# Designing a minibinder against a Myxococcales endonuclease domain-containing protein

The target is an endonuclease domain-containing protein from a Myxococcales bacterium, possibly just one domain of it.

Target sequence: MTDNGSVSARNQLARHHLLLQRAAQHRANPTPAERQLWWLLRAKQQGAWFRRQHVVGEFIVDFVALTPRLVVEVDGSAHRTRATADARRDRWLARQGYRVLRVSNAEVLSSPQDVAALVRQALAP

Starting binder, 63 residues: MTIELEPLSKRYYRARITLDDGEPFIQLWRVPLKDESSGKRATEAEARAVVERWVADYERAEQ

Predicted complex (target, then binder):
């Protein structure tokens, strides 16, 4: 078994590179809800600078305001069997000081100004 | 542990959680509705249960 630091570091770099490539693909091919939410968040419209499809740790987050440490996620799944996986991801983000606001595709597409108001409220400390 | 809840909308609460040994932090949750088509407002009790479950999972993961 080759467990020297060089092999482990190379594997971590490869995973990080794959995450960066996937994040770029998501930025190039947003869903309709992701596009709508970006239009609400870009250019500091809600009071903070957001990045989209940004790598944080081992996760790609839909939108993040780095300074206030707010992650905004568009929940596109009608299946909520992944609540445990979401909790683990949210736990890790919370340990790093991030707050996570999840909004549904339907809310973003049908009630975008309500979503914008939620984001403004979530940005408050 | 304390949990302070503030409603943001029908389905969202802002939670301010203070752990026994740590700094306060804020975690926002979408509280699951029993029937998403109903339009019912999530109650504070429902939101508290979700937050308390999340905190229990969080503390277990820190072990």
């Amino acid at each position: 078994m080759t467990d020297n630091g060089s092999v482990s570091a190379r594997n971590q770099l490869a995973r990080h590179h794959l995450l960066l490539q996937r994040a770029a693909q998501h930025r190039a091919n947003p869903t309709p809800a992701e596009r709508q939410l970006w239009w609400l968040l870009r250019a500091k419209q809600q009071g903070a600078w957001f990045r989209r499809q940004h790598v944080v740790g081992e996760f790609i987050v839909d939108f993040v305001a780095l300074t206030p440490r707010l992650v905004v996620e568009v929940d596109g799944s009608a299946h909520r069997t992944r609540a445990t996986a979401d909790a683990r991801r949210d736990r890790w983000l919370a340990r790093q000081g991030y707050r996570v606001l999840r909004v549904s595709n339907a809310e973003v597409l049908s009630s975008p100004q309500d979503v914008a108001a939620l984001v403004r409220q979530a940005l408050a400390p | 542990m304390t949990i302070e809840l503030e409603p943001l909308s029908k389905r969202y609460y802002r939670a301010r959680i203070t752990l026994d040994d740590g700094e306060p932090f804020i975690q926002l949750w979408r509280v699951p509705l029993k029937d998403e088509s109903s339009g019912k407002r999530a109650t504070e009790a429902e939101a508290r249960a979700v937050v308390e479950r999340w905190v229990a999972d969080y503390e277990r993961a820190e072990q």

The site centres on a target strand running from Arg99 to Ser104, with helices beside it. It mixes hydrophobic side chains, such as Leu101, Val103 and Leu118, with charged ones, such as Arg91, Arg95 and Glu107.

All structures and changes in binding described here are computed, not measured. Each candidate makes one or two swaps in the best design so far. At first that is the starting binder, which the prediction cannot place reliably on the target.

## 1. Q27W and R30L

Scoring Q27W with R30L suggests poorer binding to the target. Both swaps put hydrophobic side chains in place of polar ones on the binder's third strand. Neither this candidate nor the start has a dependable pose, so contacts cannot explain the result. We keep the start.

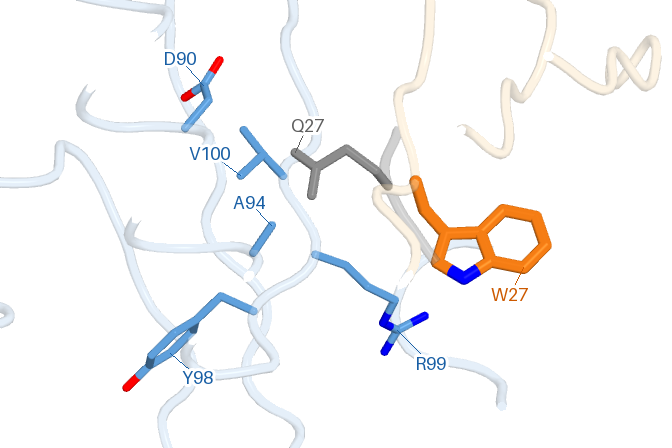
Q27W beside target Asp90, Ala94, Tyr98, Arg99 and Val100, with the old side chain gray, the new one orange and target residues blue. The close-ups each come from a single predicted structure, whose polar contacts are dashed; the text follows the consensus of the predictions, so the two can differ.

## 2. L28P

Predicted binding strength for the L28P variant is lower than for the start. The pose remains uncertain, but proline lacks a backbone NH and generally fits strands poorly, so it may disturb the binder's third strand. The swap is dropped.

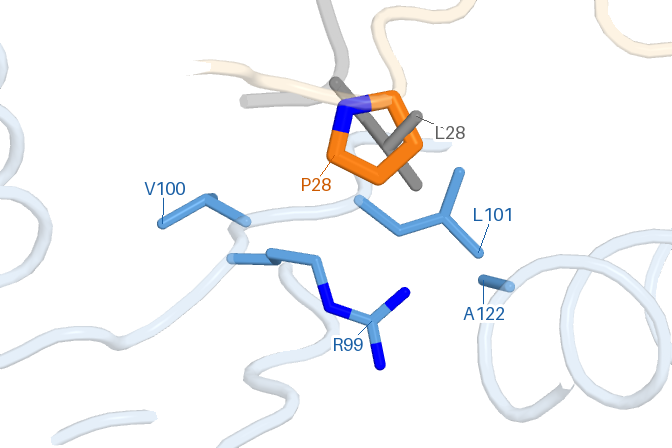
L28P with target Arg99, Val100, Leu101 and Ala122.

## 3. Y12E and D57Y

According to the prediction, Y12E and D57Y make the binder worse at holding the target. Its second strand trades an aromatic ring for an acid, while its helix does the reverse. There are no trustworthy contacts to separate the effects, and neither swap is kept.

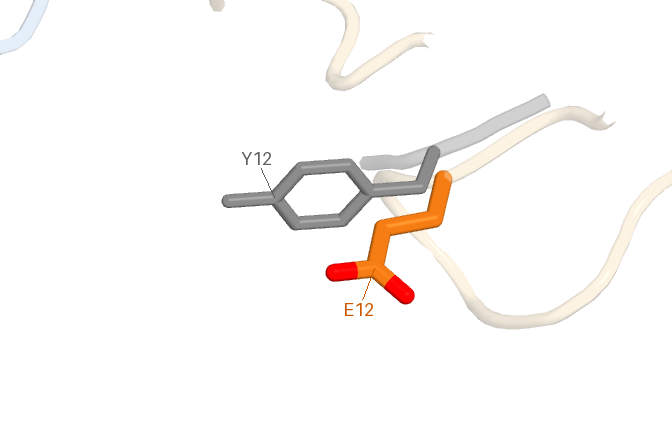
Y12E, with the old binder laid onto the new pose and no target residue close enough to draw.

## 4. Q27R and Y58E

If we introduce Q27R and Y58E, we can expect looser binding. The binder gains a positive charge on its third strand and a negative one, in place of a ring, on its helix. Its placement is still unresolved, leaving the cause open. Both swaps are discarded.

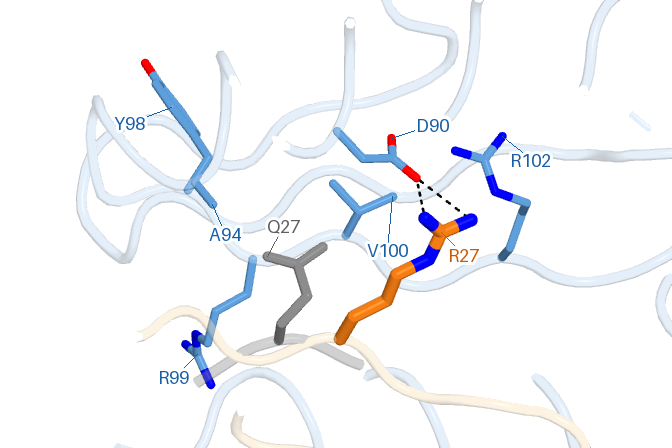
Q27R with target Asp90, Ala94, Tyr98, Arg99, Val100 and Arg102.

## 5. W54E

Bottom line on W54E: poorer predicted binding. Glutamate removes a broad nonpolar surface from the binder's helix. That could cost packing within the binder or against the target, though without a settled pose this is conjecture. Trp54 stays.

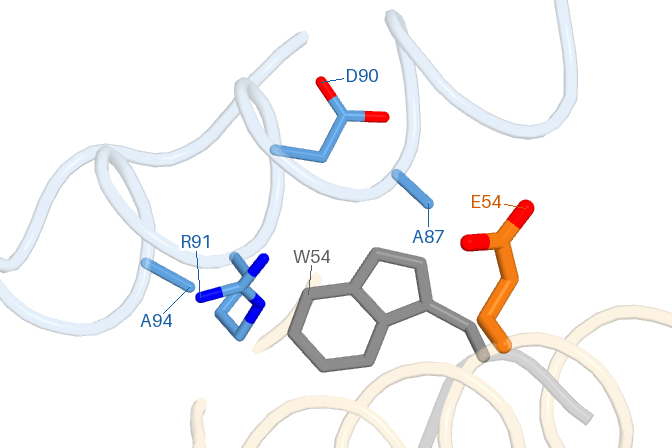
W54E with target Ala87, Asp90, Arg91 and Ala94.

## 6. R30L

Scoring R30L alone suggests poorer binding. Losing this third-strand arginine to leucine is therefore unfavorable even without Q27W, its partner in candidate 1. The charge may matter, but no reliable contacts show how. The binder keeps Arg30.

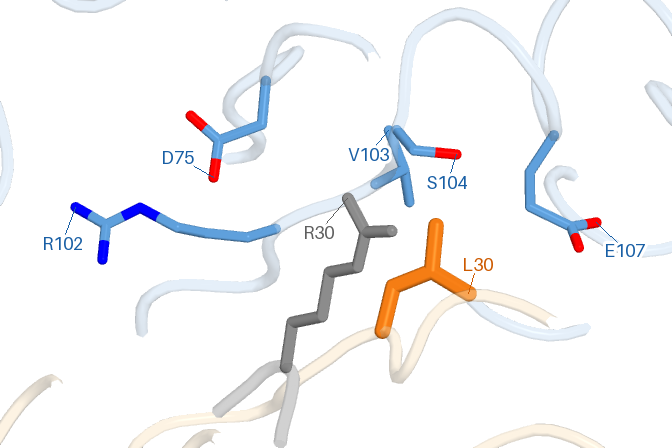
R30L with target Asp75, Arg102, Val103, Ser104 and Glu107.

## 7. Y12W and A61Y

Computed binding strength for the variant with Y12W and A61Y seems lower than for the start. Both swaps add aromatic bulk, on the binder's second strand and helix respectively, yet no definite pose emerges to explain the decline. We set both aside.

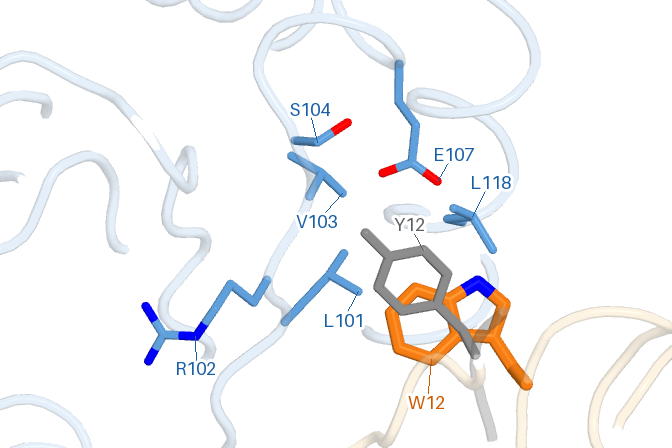
Y12W with target Leu101, Arg102, Val103, Ser104, Glu107 and Leu118.

## 8. Y12A and E62M

According to the prediction, Y12A and E62M weaken the binder's hold. The second strand loses its ring at position 12, and the helix loses an acid. Every replacement of Tyr12 so far has fared worse, but always with a second swap and an uncertain pose, so we cannot assign blame. The start stands.

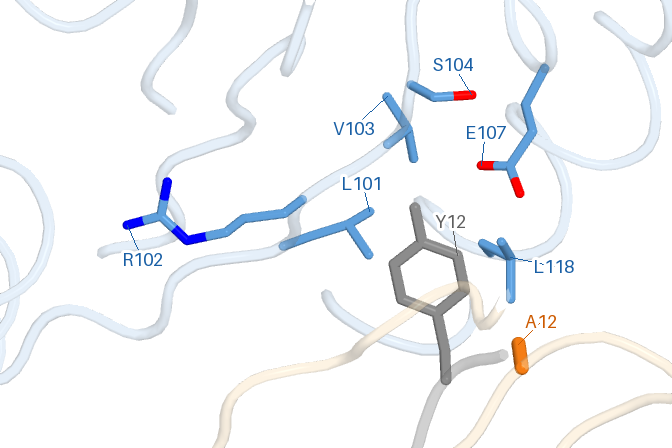
Y12A with target Leu101, Arg102, Val103, Ser104, Glu107 and Leu118.

## 9. W54Y

If we introduce W54Y, the modelled binding is looser. Tyrosine keeps this binder helix position aromatic but, like glutamate, falls short of tryptophan. Perhaps the larger ring system matters, although the placement is too doubtful to say why. The swap is dropped.

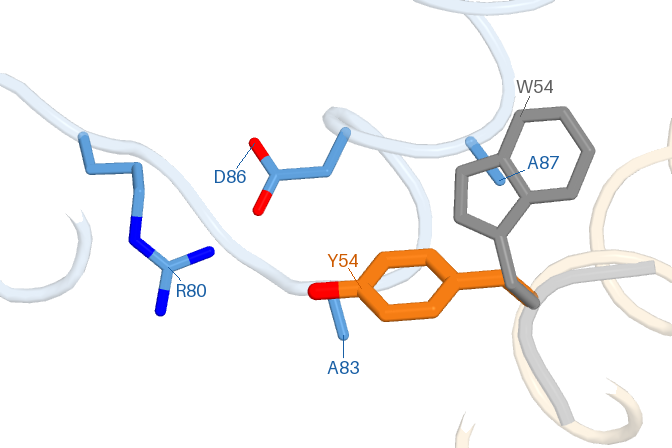
W54Y, with the old binder laid onto the new pose, beside target Arg80, Ala83, Asp86 and Ala87.

## 10. L28F

Bottom line on L28F: greatly improved predicted binding. With leucine at this third-strand position the binder has no reliable placement. Now it settles, with Phe28 lying against target Arg99, Leu101 and Ala122.

Leucine and alanine offer a nonpolar surface, as does the hydrocarbon stem of arginine. A broad, rigid ring plausibly covers this patch better than the smaller leucine or proline can. As the only swap, L28F earns the credit, and this candidate becomes the best design so far.

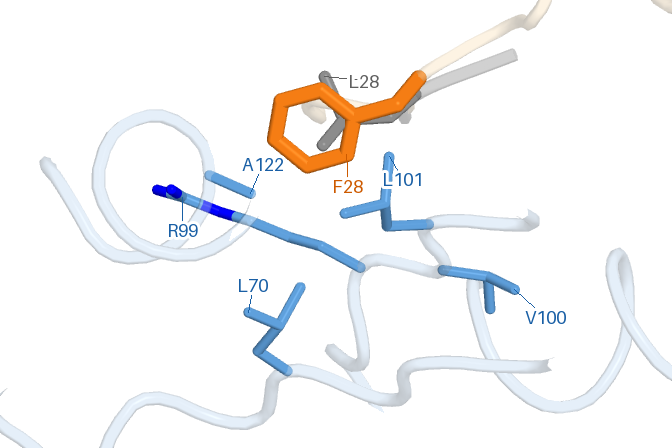
L28F with target Leu70, Arg99, Val100, Leu101 and Ala122.

## 11. R14I

Scoring R14I suggests much poorer binding than for the L28F design. Arg14, on the binder's second strand, only grazes target Pro125, yet with isoleucine the pose becomes uncertain again. So faint a contact does not explain so large a loss, and the arginine may instead support the binder's own structure. It stays.

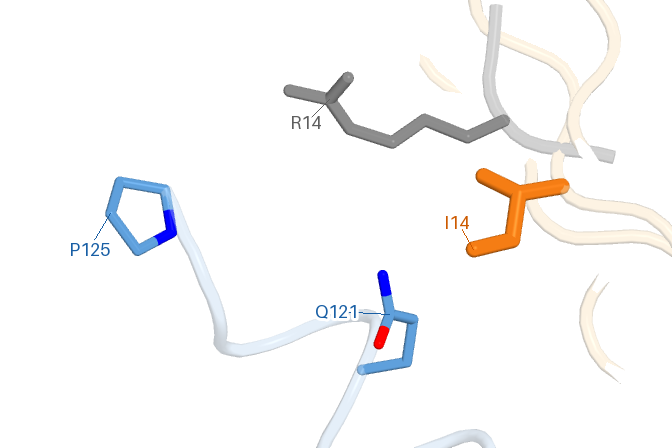
R14I with target Gln121 and Pro125.

## 12. L8I and E62Q

Predicted binding strength with L8I and E62Q is far lower than for the best design so far. In a binder loop, Leu8 rests against target Leu118 and Gln121 and makes a backbone hydrogen bond to Gln121. Isoleucine keeps the packing but loses the bond.

On the helix, binder Glu62 forms a salt bridge with target Arg95, which neutral glutamine merely brushes. Binder Trp54 also loses contact with target Arg91. Either the altered branching or the missing charge could be responsible, and neither swap is kept.

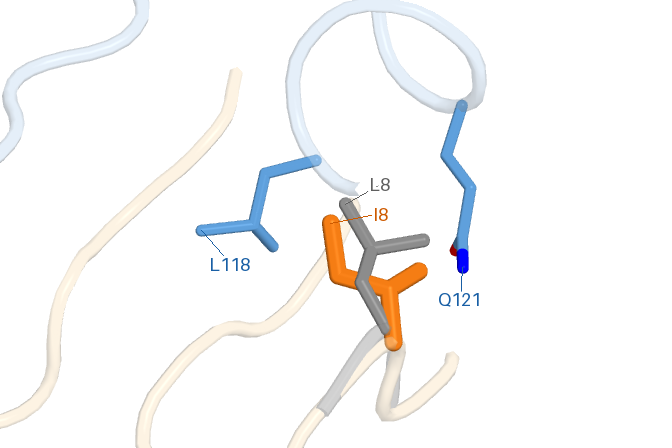
L8I with target Leu118 and Gln121.

## 13. Q27R

According to the prediction, Q27R makes the binder much worse at holding the target. Gln27, on the third strand, hydrogen-bonds to the backbone of target Tyr98 and Val100 and leans on Arg99. Arginine instead touches target Val100 and forms a salt bridge with Asp90, but brings its positive charge close to Arg102.

Binder Phe28 gains a backbone-to-backbone hydrogen bond with target Val100, while binder Trp54 and Tyr58 lose their packing on target Arg91 and Arg95, respectively. The new bonds apparently cannot repay the lost contacts and the repulsion. We keep Gln27.

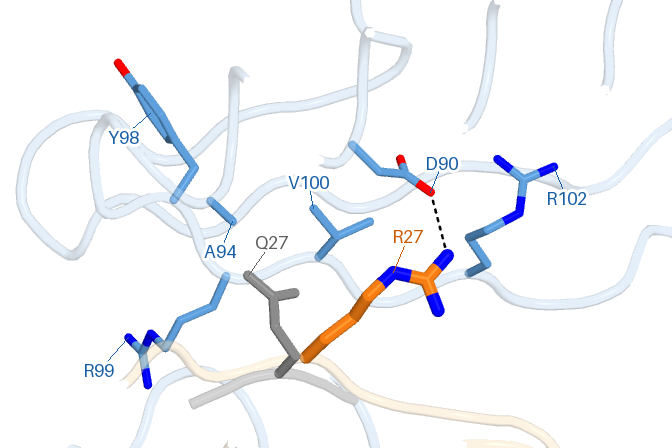
Q27R with target Asp90, Ala94, Tyr98, Arg99, Val100 and Arg102.

## 14. Y12F

If we introduce Y12F, we can expect looser binding. Either ring on the binder's second strand sits against target Leu101, Val103, Glu107 and Leu118. Phenylalanine lacks the hydroxyl, however, and the hydrogen bonds to target Glu107 and the Arg102 backbone disappear. Binder Trp54 also parts from target Arg91. Since the ring's own packing survives, the hydroxyl probably matters, and Tyr12 stays.

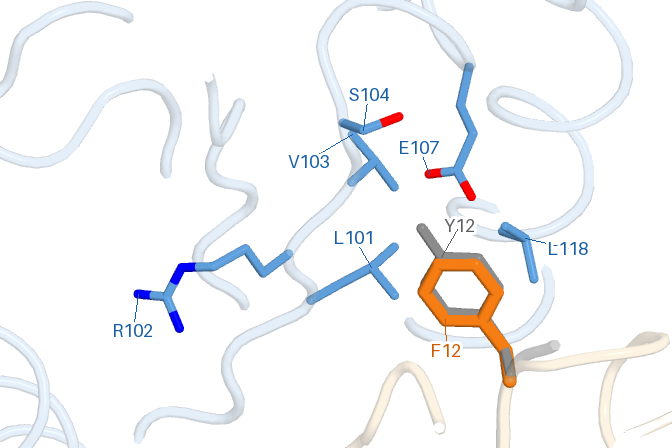
Y12F with target Leu101, Arg102, Val103, Ser104, Glu107 and Leu118.

## 15. I26Q

Bottom line on I26Q: predicted binding is about the same. On the binder's third strand, glutamine preserves isoleucine's contact with target Arg99 and adds a hydrogen bond to it. Binder Arg14 and Arg16 gain hydrogen bonds to the target backbone at Gln121 and Pro125, respectively, and binder Phe28 reaches target Leu70.

Against that, binder Trp54 loses target Arg91. The changes may cancel, or the new bonds may offer little over bonds to water. The swap is not carried forward.

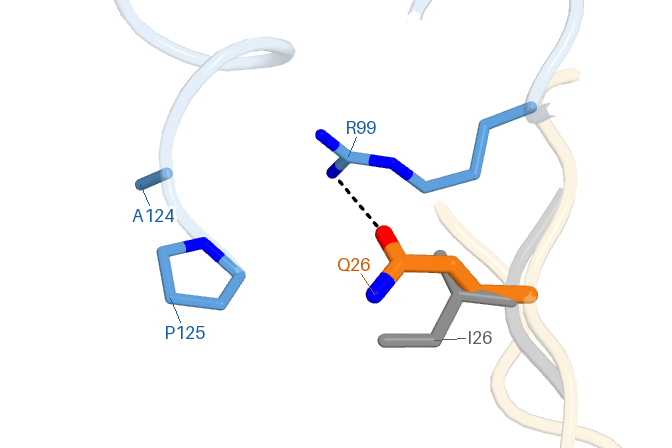
I26Q with target Arg99, Ala124 and Pro125.

## 16. E6Q and E59L

Scoring E6Q with E59L suggests better binding to the target. Neither position, on the binder's first strand and helix respectively, makes a lasting target contact before or after. Elsewhere, binder Trp54 gains packing against target Ala94, and binder Tyr58 gains a backbone hydrogen bond to target Arg95.

The benefit looks indirect, perhaps through a better-seated helix, and we cannot credit either swap alone. Both join L28F in the best design so far.

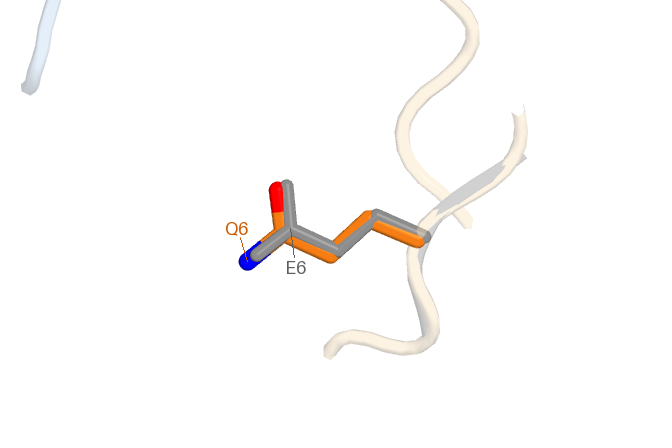
E6Q, with no target residue close enough to draw.

## 17. P24V and I26V

Modelled binding strength with P24V and I26V is far lower than for the best design so far. Binder position 24 lies in a loop and has no consistent target contact with either side chain. On the third strand, Val26 meets target Arg99 as isoleucine does.

The losses lie elsewhere: binder Arg30 leaves target Ser104, and binder Tyr58 loses its backbone hydrogen bond to target Arg95. Proline may hold the loop in a useful shape, though this pair cannot establish that. Both swaps are dropped.

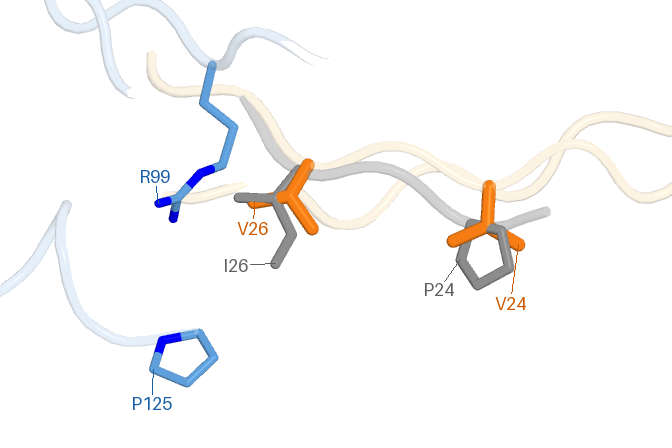
I26V and P24V with target Arg99 and Pro125.

## 18. R53Q

According to the prediction, R53Q leaves the binder about as good at holding the target as before. Neither side chain at this helix position steadily touches the target, which fits the lack of a clear effect. We keep Arg53.

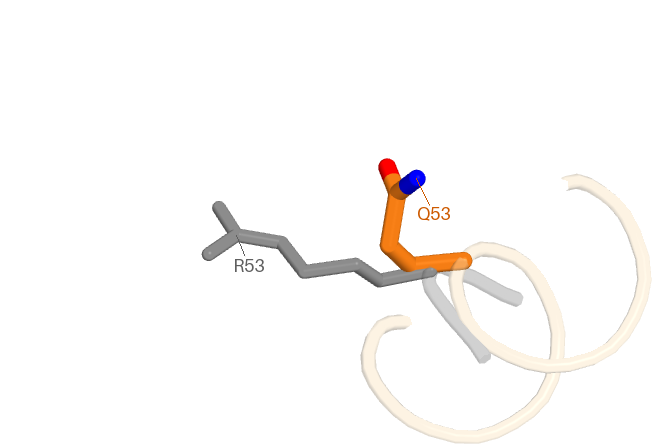
R53Q, with no target residue close enough to draw.

## 19. I26V and W29F

If we introduce I26V and W29F, computed binding holds roughly steady. Both lie on the binder's third strand, where position 26 still meets target Arg99 and position 29 makes no lasting contact with either ring.

Binder Leu8 gains a backbone hydrogen bond to target Gln121, and binder Phe25 and Phe28 reach target Ala94 and Leu70. Meanwhile, binder Leu8, Gln27 and Arg30 lose packing on target Leu118, Arg99 and Ser104, respectively. The tolerance of I26V here points toward P24V as the trouble in candidate 17, although neither is tested alone. The best design so far is unchanged.

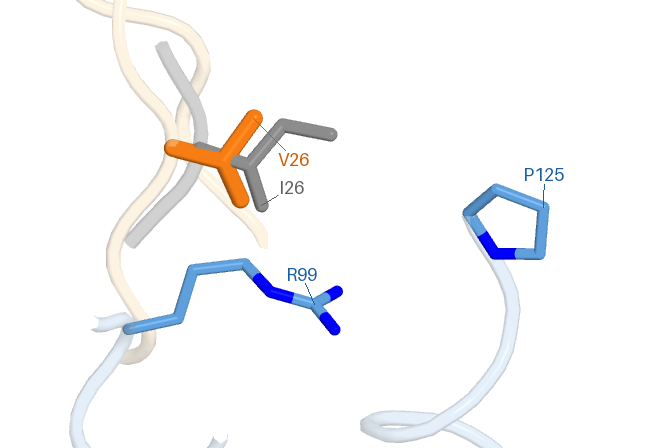
I26V with target Arg99 and Pro125.

## The final design

The best overall is candidate 16, carrying E6Q, L28F and E59L. It is predicted to bind far better than the start, with a confidently modelled interface.

Final sequence: MTIELQPLSKRYYRARITLDDGEPFIQFWRVPLKDESSGKRATEAEARAVVERWVADYLRAEQ

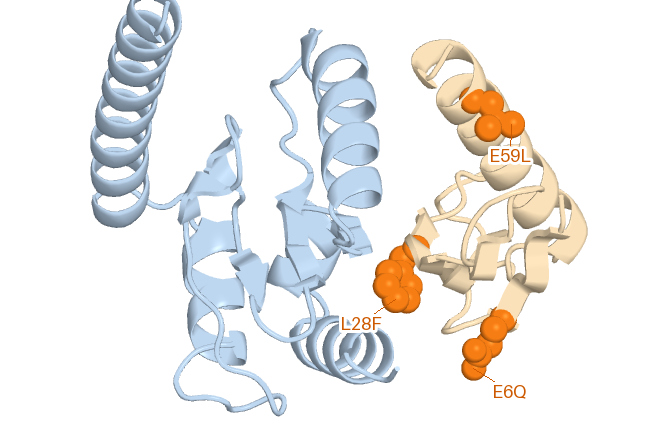
The final complex, with the target pale blue, the binder pale orange and side chains that differ from the start as orange spheres.

## What this target wants from a binder

The predictions favor aromatic rings around target Leu101. Phenylalanine at binder position 28 gives the clearest gain, and position 12 prefers tyrosine, which both packs and hydrogen-bonds to target Glu107. Position 27 suits glutamine, whose neutral amide can bond to the target backbone.

Around this core, binder Leu8 covers target Leu118 and Gln121, and binder Arg30 forms a salt bridge with target Glu107. The binder helix lays Trp54, Tyr58, Ala61 and Glu62 across target Arg91, Ala94 and Arg95, although Glu62 ends with packing rather than its earlier salt bridge. Binder position 26, against target Arg99, is more forgiving, accepting glutamine or, alongside W29F, valine.

The predictions disfavor arginine at binder position 27, near target Arg102, and removal of the Tyr12 hydroxyl. They also strongly disfavor R14I, L8I with E62Q, and P24V with I26V. Residues with little or no target contact deserve care as well: the predictions favor keeping binder Arg14 and probably Pro24, and carrying Gln6 and Leu59 together.